Scientist: The target is a DUF190 domain-containing protein: MRGFLVIFFTQQSRRHQGKMLGDWIVDLAKEMGLRGATLSTGIEGFGHTGRLHSSHFFEFADQPTEIRMAITEDESDRLFKRLEAEDFSVFFIKTPIEMGSVGKNTNGPHSA

The starting antibody Fv, numbered sequentially along each chain, is: VH: QITLKESGPTLVKPTQTLTLTCTVSGFSLKYNRIHWIRQPPGKALEWLGVIKPLGTKKYNAAFMSRLTITKDNSKNQVVLTMNNMDPVDTATYYCARLDDFHDGFAYWGQGTLVTVSS VL: DIQMTQSPSSLSASVGDRVTITCKASQDIDMELAWYQQKPGKAPKLLIYDADKLQTGVPDRFSGSGYGTDFTFTISSLQPEDIATYFCQQYYNLPRTFGQGTKLEIK

Folding the sequences together gives this model.
Amino acid sequence: MRGFLVIFFTQQSRRHQGKMLGDWIVDLAKEMGLRGATLSTGIEGFGHTGRLHSSHFFEFADQPTEIRMAITEDESDRLFKRLEAEDFSVFFIKTPIEMGSVGKNTNGPHSA
Amino acid sequence: QITLKESGPTLVKPTQTLTLTCTVSGFSLKYNRIHWIRQPPGKALEWLGVIKPLGTKKYNAAFMSRLTITKDNSKNQVVLTMNNMDPVDTATYYCARLDDFHDGFAYWGQGTLVTVSS
Amino acid sequence: DIQMTQSPSSLSASVGDRVTITCKASQDIDMELAWYQQKPGKAPKLLIYDADKLQTGVPDRFSGSGYGTDFTFTISSLQPEDIATYFCQQYYNLPRTFGQGTKLEIK
């Protein structure tokens, strides 16, 4: 199956409508019935600002956050159309992929 | 080298229609929003509106009845049209773009002063 | 619309002084506030975003603080090149709205 890997890049401190933006994006993906979304938080990194982002301290730190989705073209079009209504910006990459499942799950008549 | 540049007439008569073009370089209008903002002489900046990647538009309600924003992605151009100009509309007009990672206006055109007078 | 009230409207200070400018929002805007510098005849330059974060390439003598409705912009040691008008801008809701500005001069 052809589709897209979509990755949104943000920071843990970034907020939208009273939520952390990463959580907001995951909640949106779930509400839209997308195949899935994975939020991950990096320990350390830097972006275009050159500033170090780190979670090594006990106080609140602005950790790098990624939201990854492997979705179809139709799901991607719906997602970006929906995001168009929002008044925030978020950096993303979108790359064509081939996706599917491997293996066979045969449980006989009781699995139907 | 992201750049934005406003172009159009600098003098407009009352009741006429203003048309300004923002020409962009170093990024794609397919993926980026363009905002229009003006500054009357000696006054605060006023946000006019935005055109979004898929063509969705939002306008400041104070200008909504006479404001149109359009774009052509292939020409890297965003066009502001404002009908029924009045001397109070005399201002420097800017197009601007958000930062890649936050919602501050990181990139601005140089601005163009538009004078509305008889 | 969210009104941004900035004070003072003008300010005169000496090189090396600490300068403080305040901005008050008519409603809670979390931390969704930017500070800009504008010199005569020039476009605004973004200095601070998200209330307290320094934009790339901006000297660290510039700083911001605040949350909710009350925000402060500070220049820790005023330099001659800092002569400009400074203003805040909220981006919590549309329309985006701007403070009237503070004209900063060297005495």

How does it sit?

Colleague: Every structure and binding effect here is computed, not measured. Heavy K52 and L54 to T56 gather around target E84, on a helix. Heavy F101 lies against target H48 and F91, heavy Y31 meets target F92, and heavy D103 pairs with target R14. The light chain touches target R15, T49 and D87.

Scientist: Is the variant with L to M at heavy 54 and D to H at heavy 99 better, worse or tied?

Colleague: A predicted tie, so the start remains the incumbent. Methionine keeps leucine's contacts with target K81 and E84. Histidine adds packing on target H48 and a backbone hydrogen bond to S89, without evident benefit.

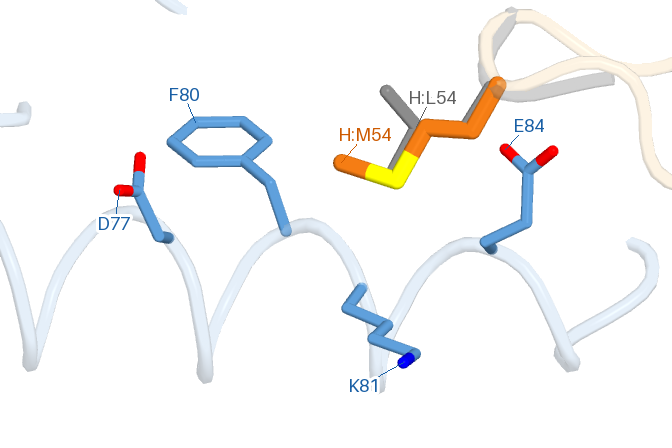
L to M at heavy 54 near target K81 and E84, with old side chain gray, new orange and target blue. In every panel, a dashed line is a polar contact in that particular model; the description keeps to bonds found in a majority of the models.

Scientist: Do R to L at heavy 33 and P to K at heavy 53 weaken or strengthen the grip?

Colleague: They greatly weaken the predicted grip. Arginine bonds to target E86's backbone and proline grazes E84, but the variant has no reliable pose to compare.

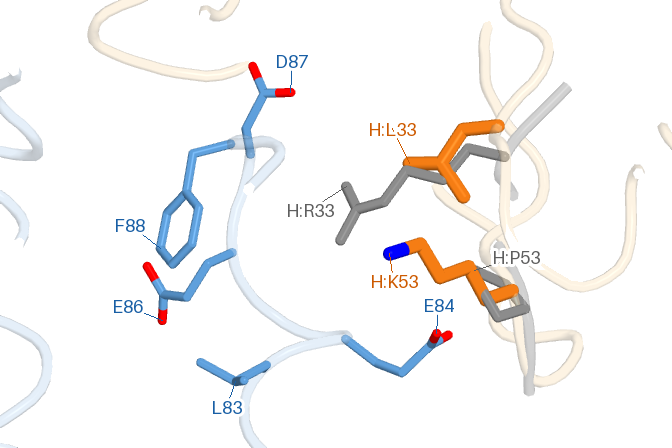
R to L at heavy 33 and P to K at heavy 53, near target E84 and E86.

Scientist: Is F to H at heavy 101 with E to D at light 32 an upgrade?

Colleague: No, a steep predicted downgrade, with no dependable placement. Losing phenylalanine's packing on target H48 and F91 may matter, as may shortening the glutamate near target R15.

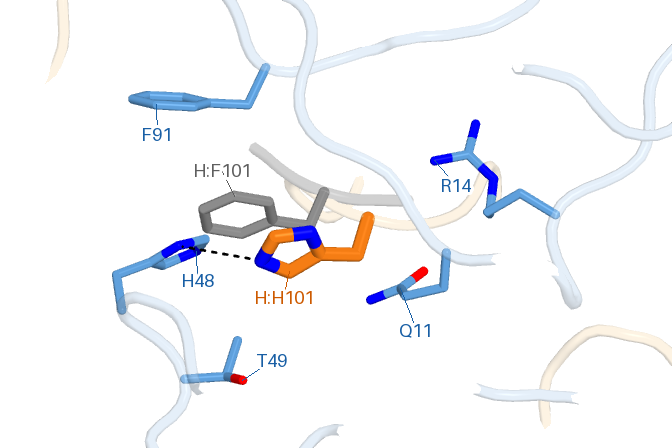
F to H at heavy 101, near target H48 and F91.

Scientist: How would you tag P to K at heavy 53 with L to D at heavy 54?

Colleague: Far worse in prediction, and its pose is uncertain. Aspartate may be repelled by target E84, where leucine packs, though the proline replacement could also be responsible.

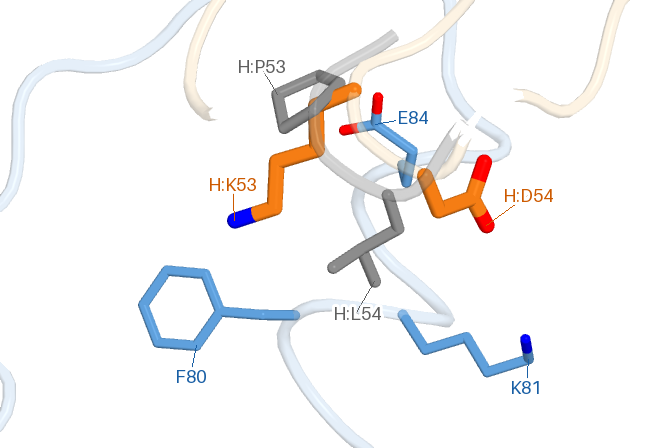
P to K at heavy 53 and L to D at heavy 54, near target K81 and E84.

Scientist: What do R to Q at heavy 33 and E to Q at light 32 do to the grip?

Colleague: They strengthen it in the model, making this the incumbent. Heavy 33 gives up its bond to target E86 and brushes F88 and S89, while light 32 still grazes target R15. Heavy L54 gains packing on target F80, and heavy T56 a bond to target K81, although heavy K52 loses its salt bridge and heavy G55 its backbone bond. The interface may settle more favorably overall.

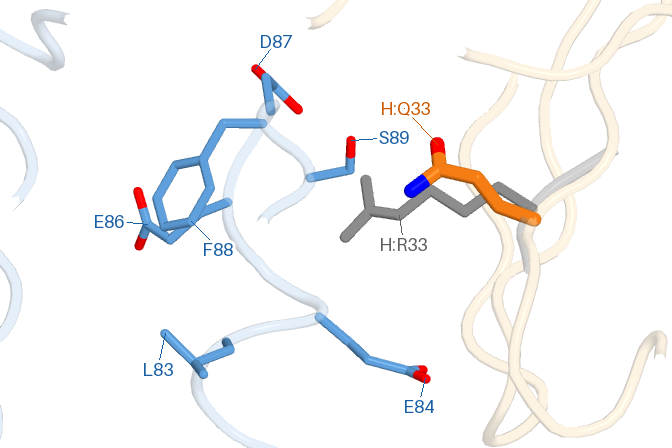
R to Q at heavy 33, near target E86, F88 and S89.

Scientist: Is D to S at light 30 with Q to A at light 55 an upgrade?

Colleague: Yes, a predicted upgrade, and both carry forward. Light 30 surrenders a salt bridge to target R15, and light 55 has no lasting contact either way. The benefit may be indirect: heavy Q33 now bonds to target F88's backbone, heavy L98 meets target S89, and light Q32 meets target H16.

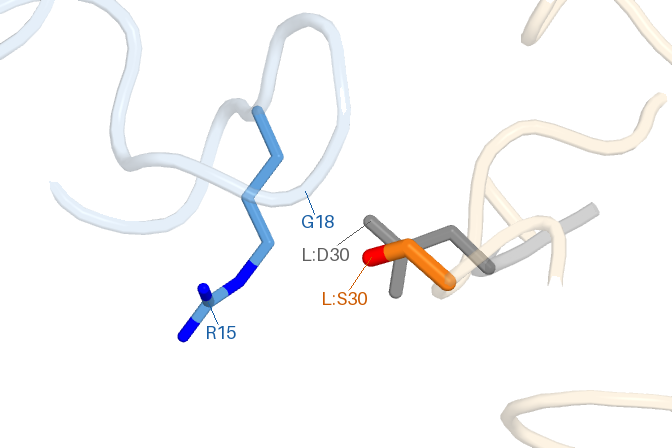
D to S at light 30, near target R15 and G18.

Scientist: Better, worse or tied for D to F at heavy 100 with Q to E at light 32?

Colleague: Better, by prediction, and the new incumbent. Where aspartate only skims the surface, phenylalanine rests against target V90 and F91, and its backbone bonds to R14. The restored glutamate keeps glutamine's contacts with target H16 to G18 and adds R15. Covering hydrophobic side chains plausibly helps, but neither replacement is isolated.

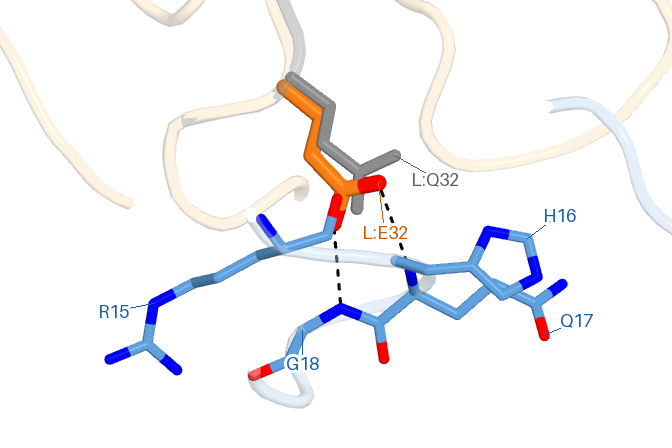
Q to E at light 32, near target R15 to G18.

Scientist: Do D to H at heavy 99 and N to T at light 93 tighten or loosen the grip?

Colleague: They loosen the predicted grip. Aspartate's hydrogen bond to target H48 and asparagine's to target Q17 both disappear, and heavy F100 loses target R14 and V90.

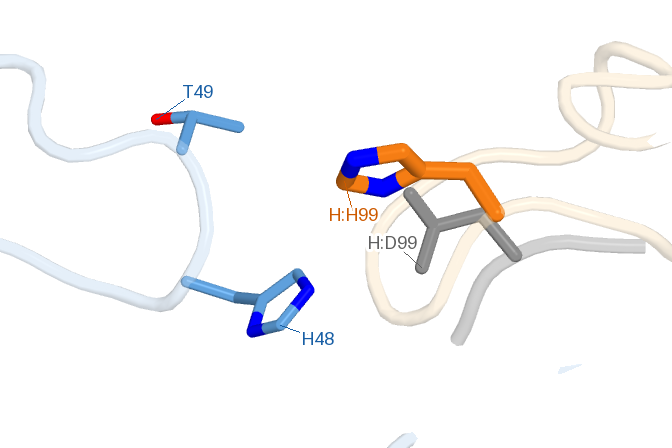
D to H at heavy 99, near target H48 and T49.

Scientist: Is K to R at heavy 52 with Y to D at light 91 an upgrade?

Colleague: No, a large computed downgrade. Arginine keeps lysine's contacts and adds a salt bridge to target D87, but light 91 loses its faint touch there, and heavy Q33 and L98 let go of target F88. Placing aspartate near another acid may be costly.

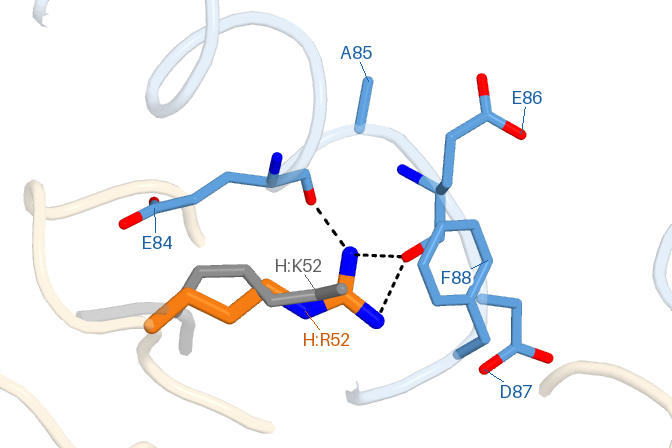
K to R at heavy 52, near target E84, E86 and D87.

Scientist: Tag H to R at heavy 35 with Y to K at light 91.

Colleague: Predicted worse. Both original residues merely brush target D87. Arginine now forms a salt bridge with it, and lysine bonds to target R15's backbone. Heavy F100 slips off target V90, but the contacts do not clearly explain the decline.

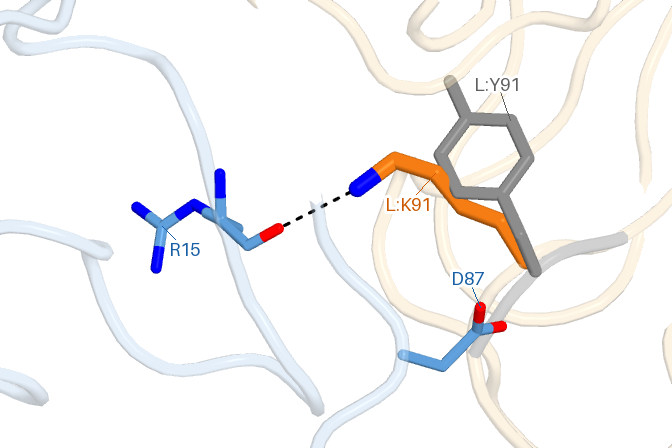
Y to K at light 91, near target R15 and D87.

Scientist: How does the grip respond to F to I at heavy 101 and R to H at light 96?

Colleague: It is predicted to weaken sharply. Isoleucine makes a backbone bond to target R14 but lacks the ring's packing on H48 and F91. Histidine drops arginine's salt bridge to target D87. Either loss could dominate.

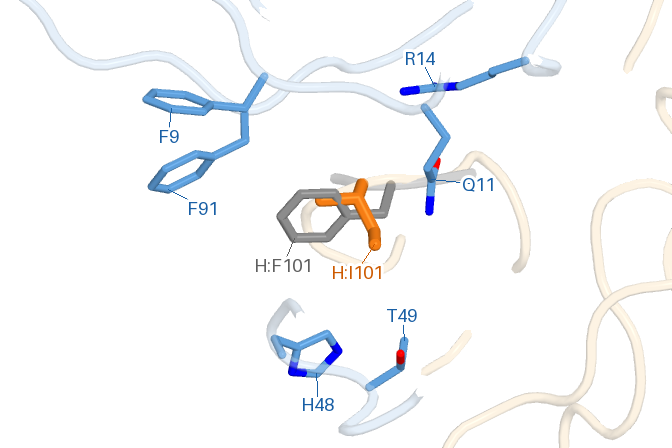
F to I at heavy 101, near target R14, H48 and F91.

Scientist: Is F to L at heavy 100 with R to S at light 96 an upgrade?

Colleague: No, a major predicted downgrade. Leucine retains target F91 but loses V90 and R14. Serine cannot pair with target D87, and a new salt bridge there from heavy K58 apparently fails to compensate.

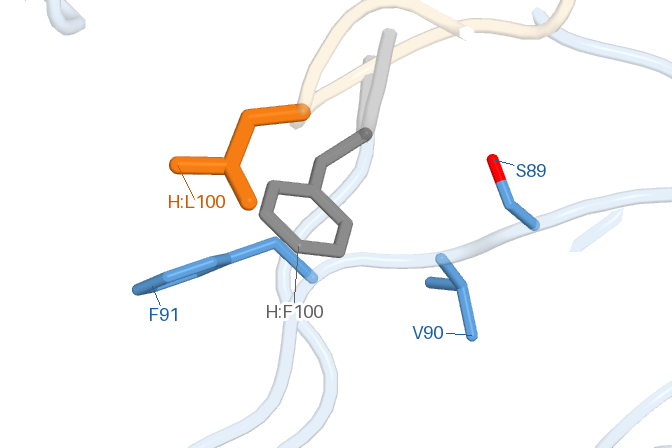
F to L at heavy 100, near target V90 and F91.

Scientist: Which tag fits F to W at heavy 100 with E to D at light 32?

Colleague: Far worse, as modelled. Tryptophan also keeps only target F91, while aspartate loses glutamate's hold on target H16 to G18. One may be too bulky, the other too short.

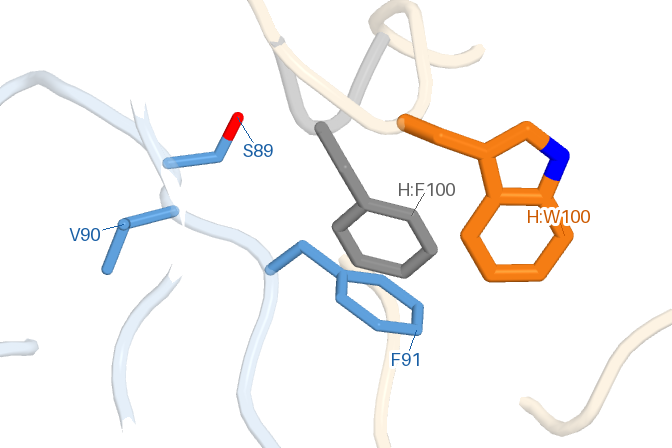
F to W at heavy 100, near target V90 and F91.

Scientist: Do E to W at light 32 and R to H at light 96 weaken or strengthen the grip?

Colleague: They severely weaken the expected grip. Glutamate's bonds to target Q17 and G18 and arginine's pairing with target D87 are at stake, but no trustworthy pose shows what happens.

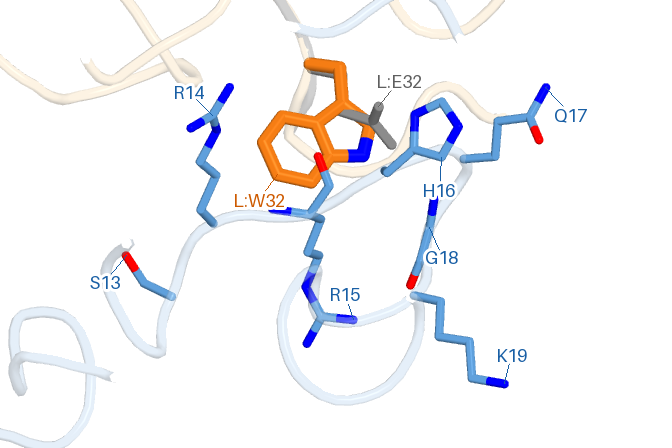
E to W at light 32, laid onto the incumbent's pose near target R15 to G18.

Scientist: Is D to H at heavy 99 with H to S at heavy 102 an upgrade?

Colleague: No, a predicted downgrade. Heavy 102 grazes target R14 either way, but heavy 99 loses its bond to target H48, and heavy F100 again loses contacts. Since histidine at heavy 99 appears in an earlier tie, its cost may depend on the surrounding loop.

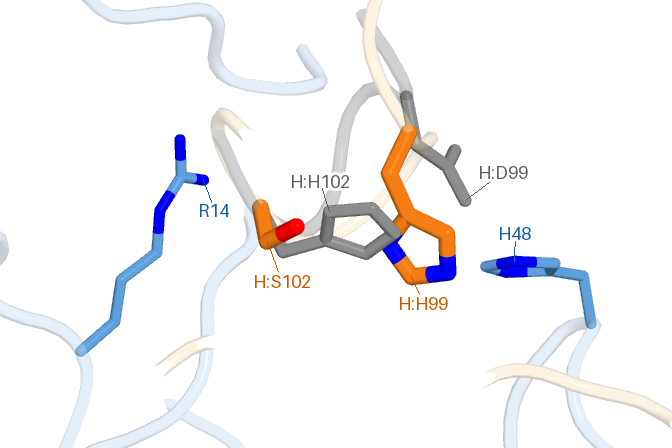
D to H at heavy 99 and H to S at heavy 102, near target R14 and H48.

Scientist: Better, worse or tied for D to N at heavy 103 with Y to F at light 92?

Colleague: A computed tie, so the incumbent stays. Asparagine trades the salt bridge to target R14 for a hydrogen bond, keeps F88 and S89, and adds a bond to D87's backbone. Either ring at light 92 rests on target Q17. Heavy F100 loses target R14 and V90 here too, so those losses alone need not be costly.

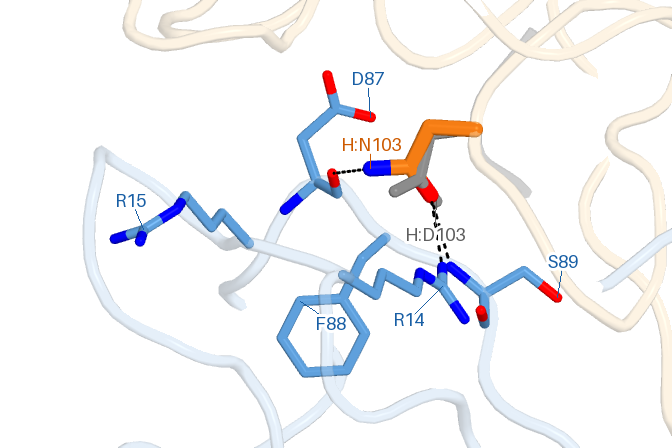
D to N at heavy 103, near target R14 and D87 to S89.

Scientist: Which design ranks best overall?

Colleague: The one carrying R to Q at heavy 33, D to F at heavy 100, D to S at light 30 and Q to A at light 55. It has a confidently modelled interface and far better predicted binding than the start.

Its sequence is: VH: QITLKESGPTLVKPTQTLTLTCTVSGFSLKYNQIHWIRQPPGKALEWLGVIKPLGTKKYNAAFMSRLTITKDNSKNQVVLTMNNMDPVDTATYYCARLDFFHDGFAYWGQGTLVTVSS VL: DIQMTQSPSSLSASVGDRVTITCKASQDISMELAWYQQKPGKAPKLLIYDADKLATGVPDRFSGSGYGTDFTFTISSLQPEDIATYFCQQYYNLPRTFGQGTKLEIK

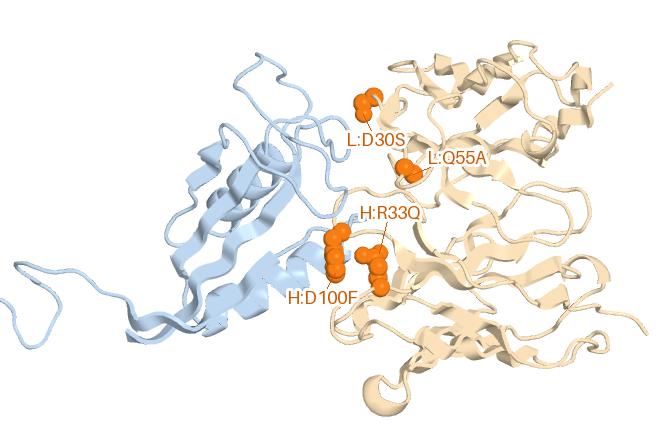
The final complex, target pale blue and binder pale orange, with changed side chains as orange spheres.

Scientist: What does this target want from a binder?

Colleague: The predictions favor phenylalanines at heavy 100 and 101 over target V90, F91 and H48, flanked by aspartate at heavy 99 and aspartate or asparagine at heavy 103. They favor glutamine at heavy 33 for target F88's backbone, and heavy K52, L54 and T56 around target E84. Light 32 suits glutamate or glutamine, long enough to reach target Q17 and G18, and light 96 suits arginine opposite target D87.

Because replacements come in pairs, individual blame is tentative. Still, the predictions argue against changing those phenylalanines or that arginine, putting aspartate or tryptophan at light 32, or introducing charge at heavy 53 or light 91. An extra salt bridge does not by itself improve predicted binding.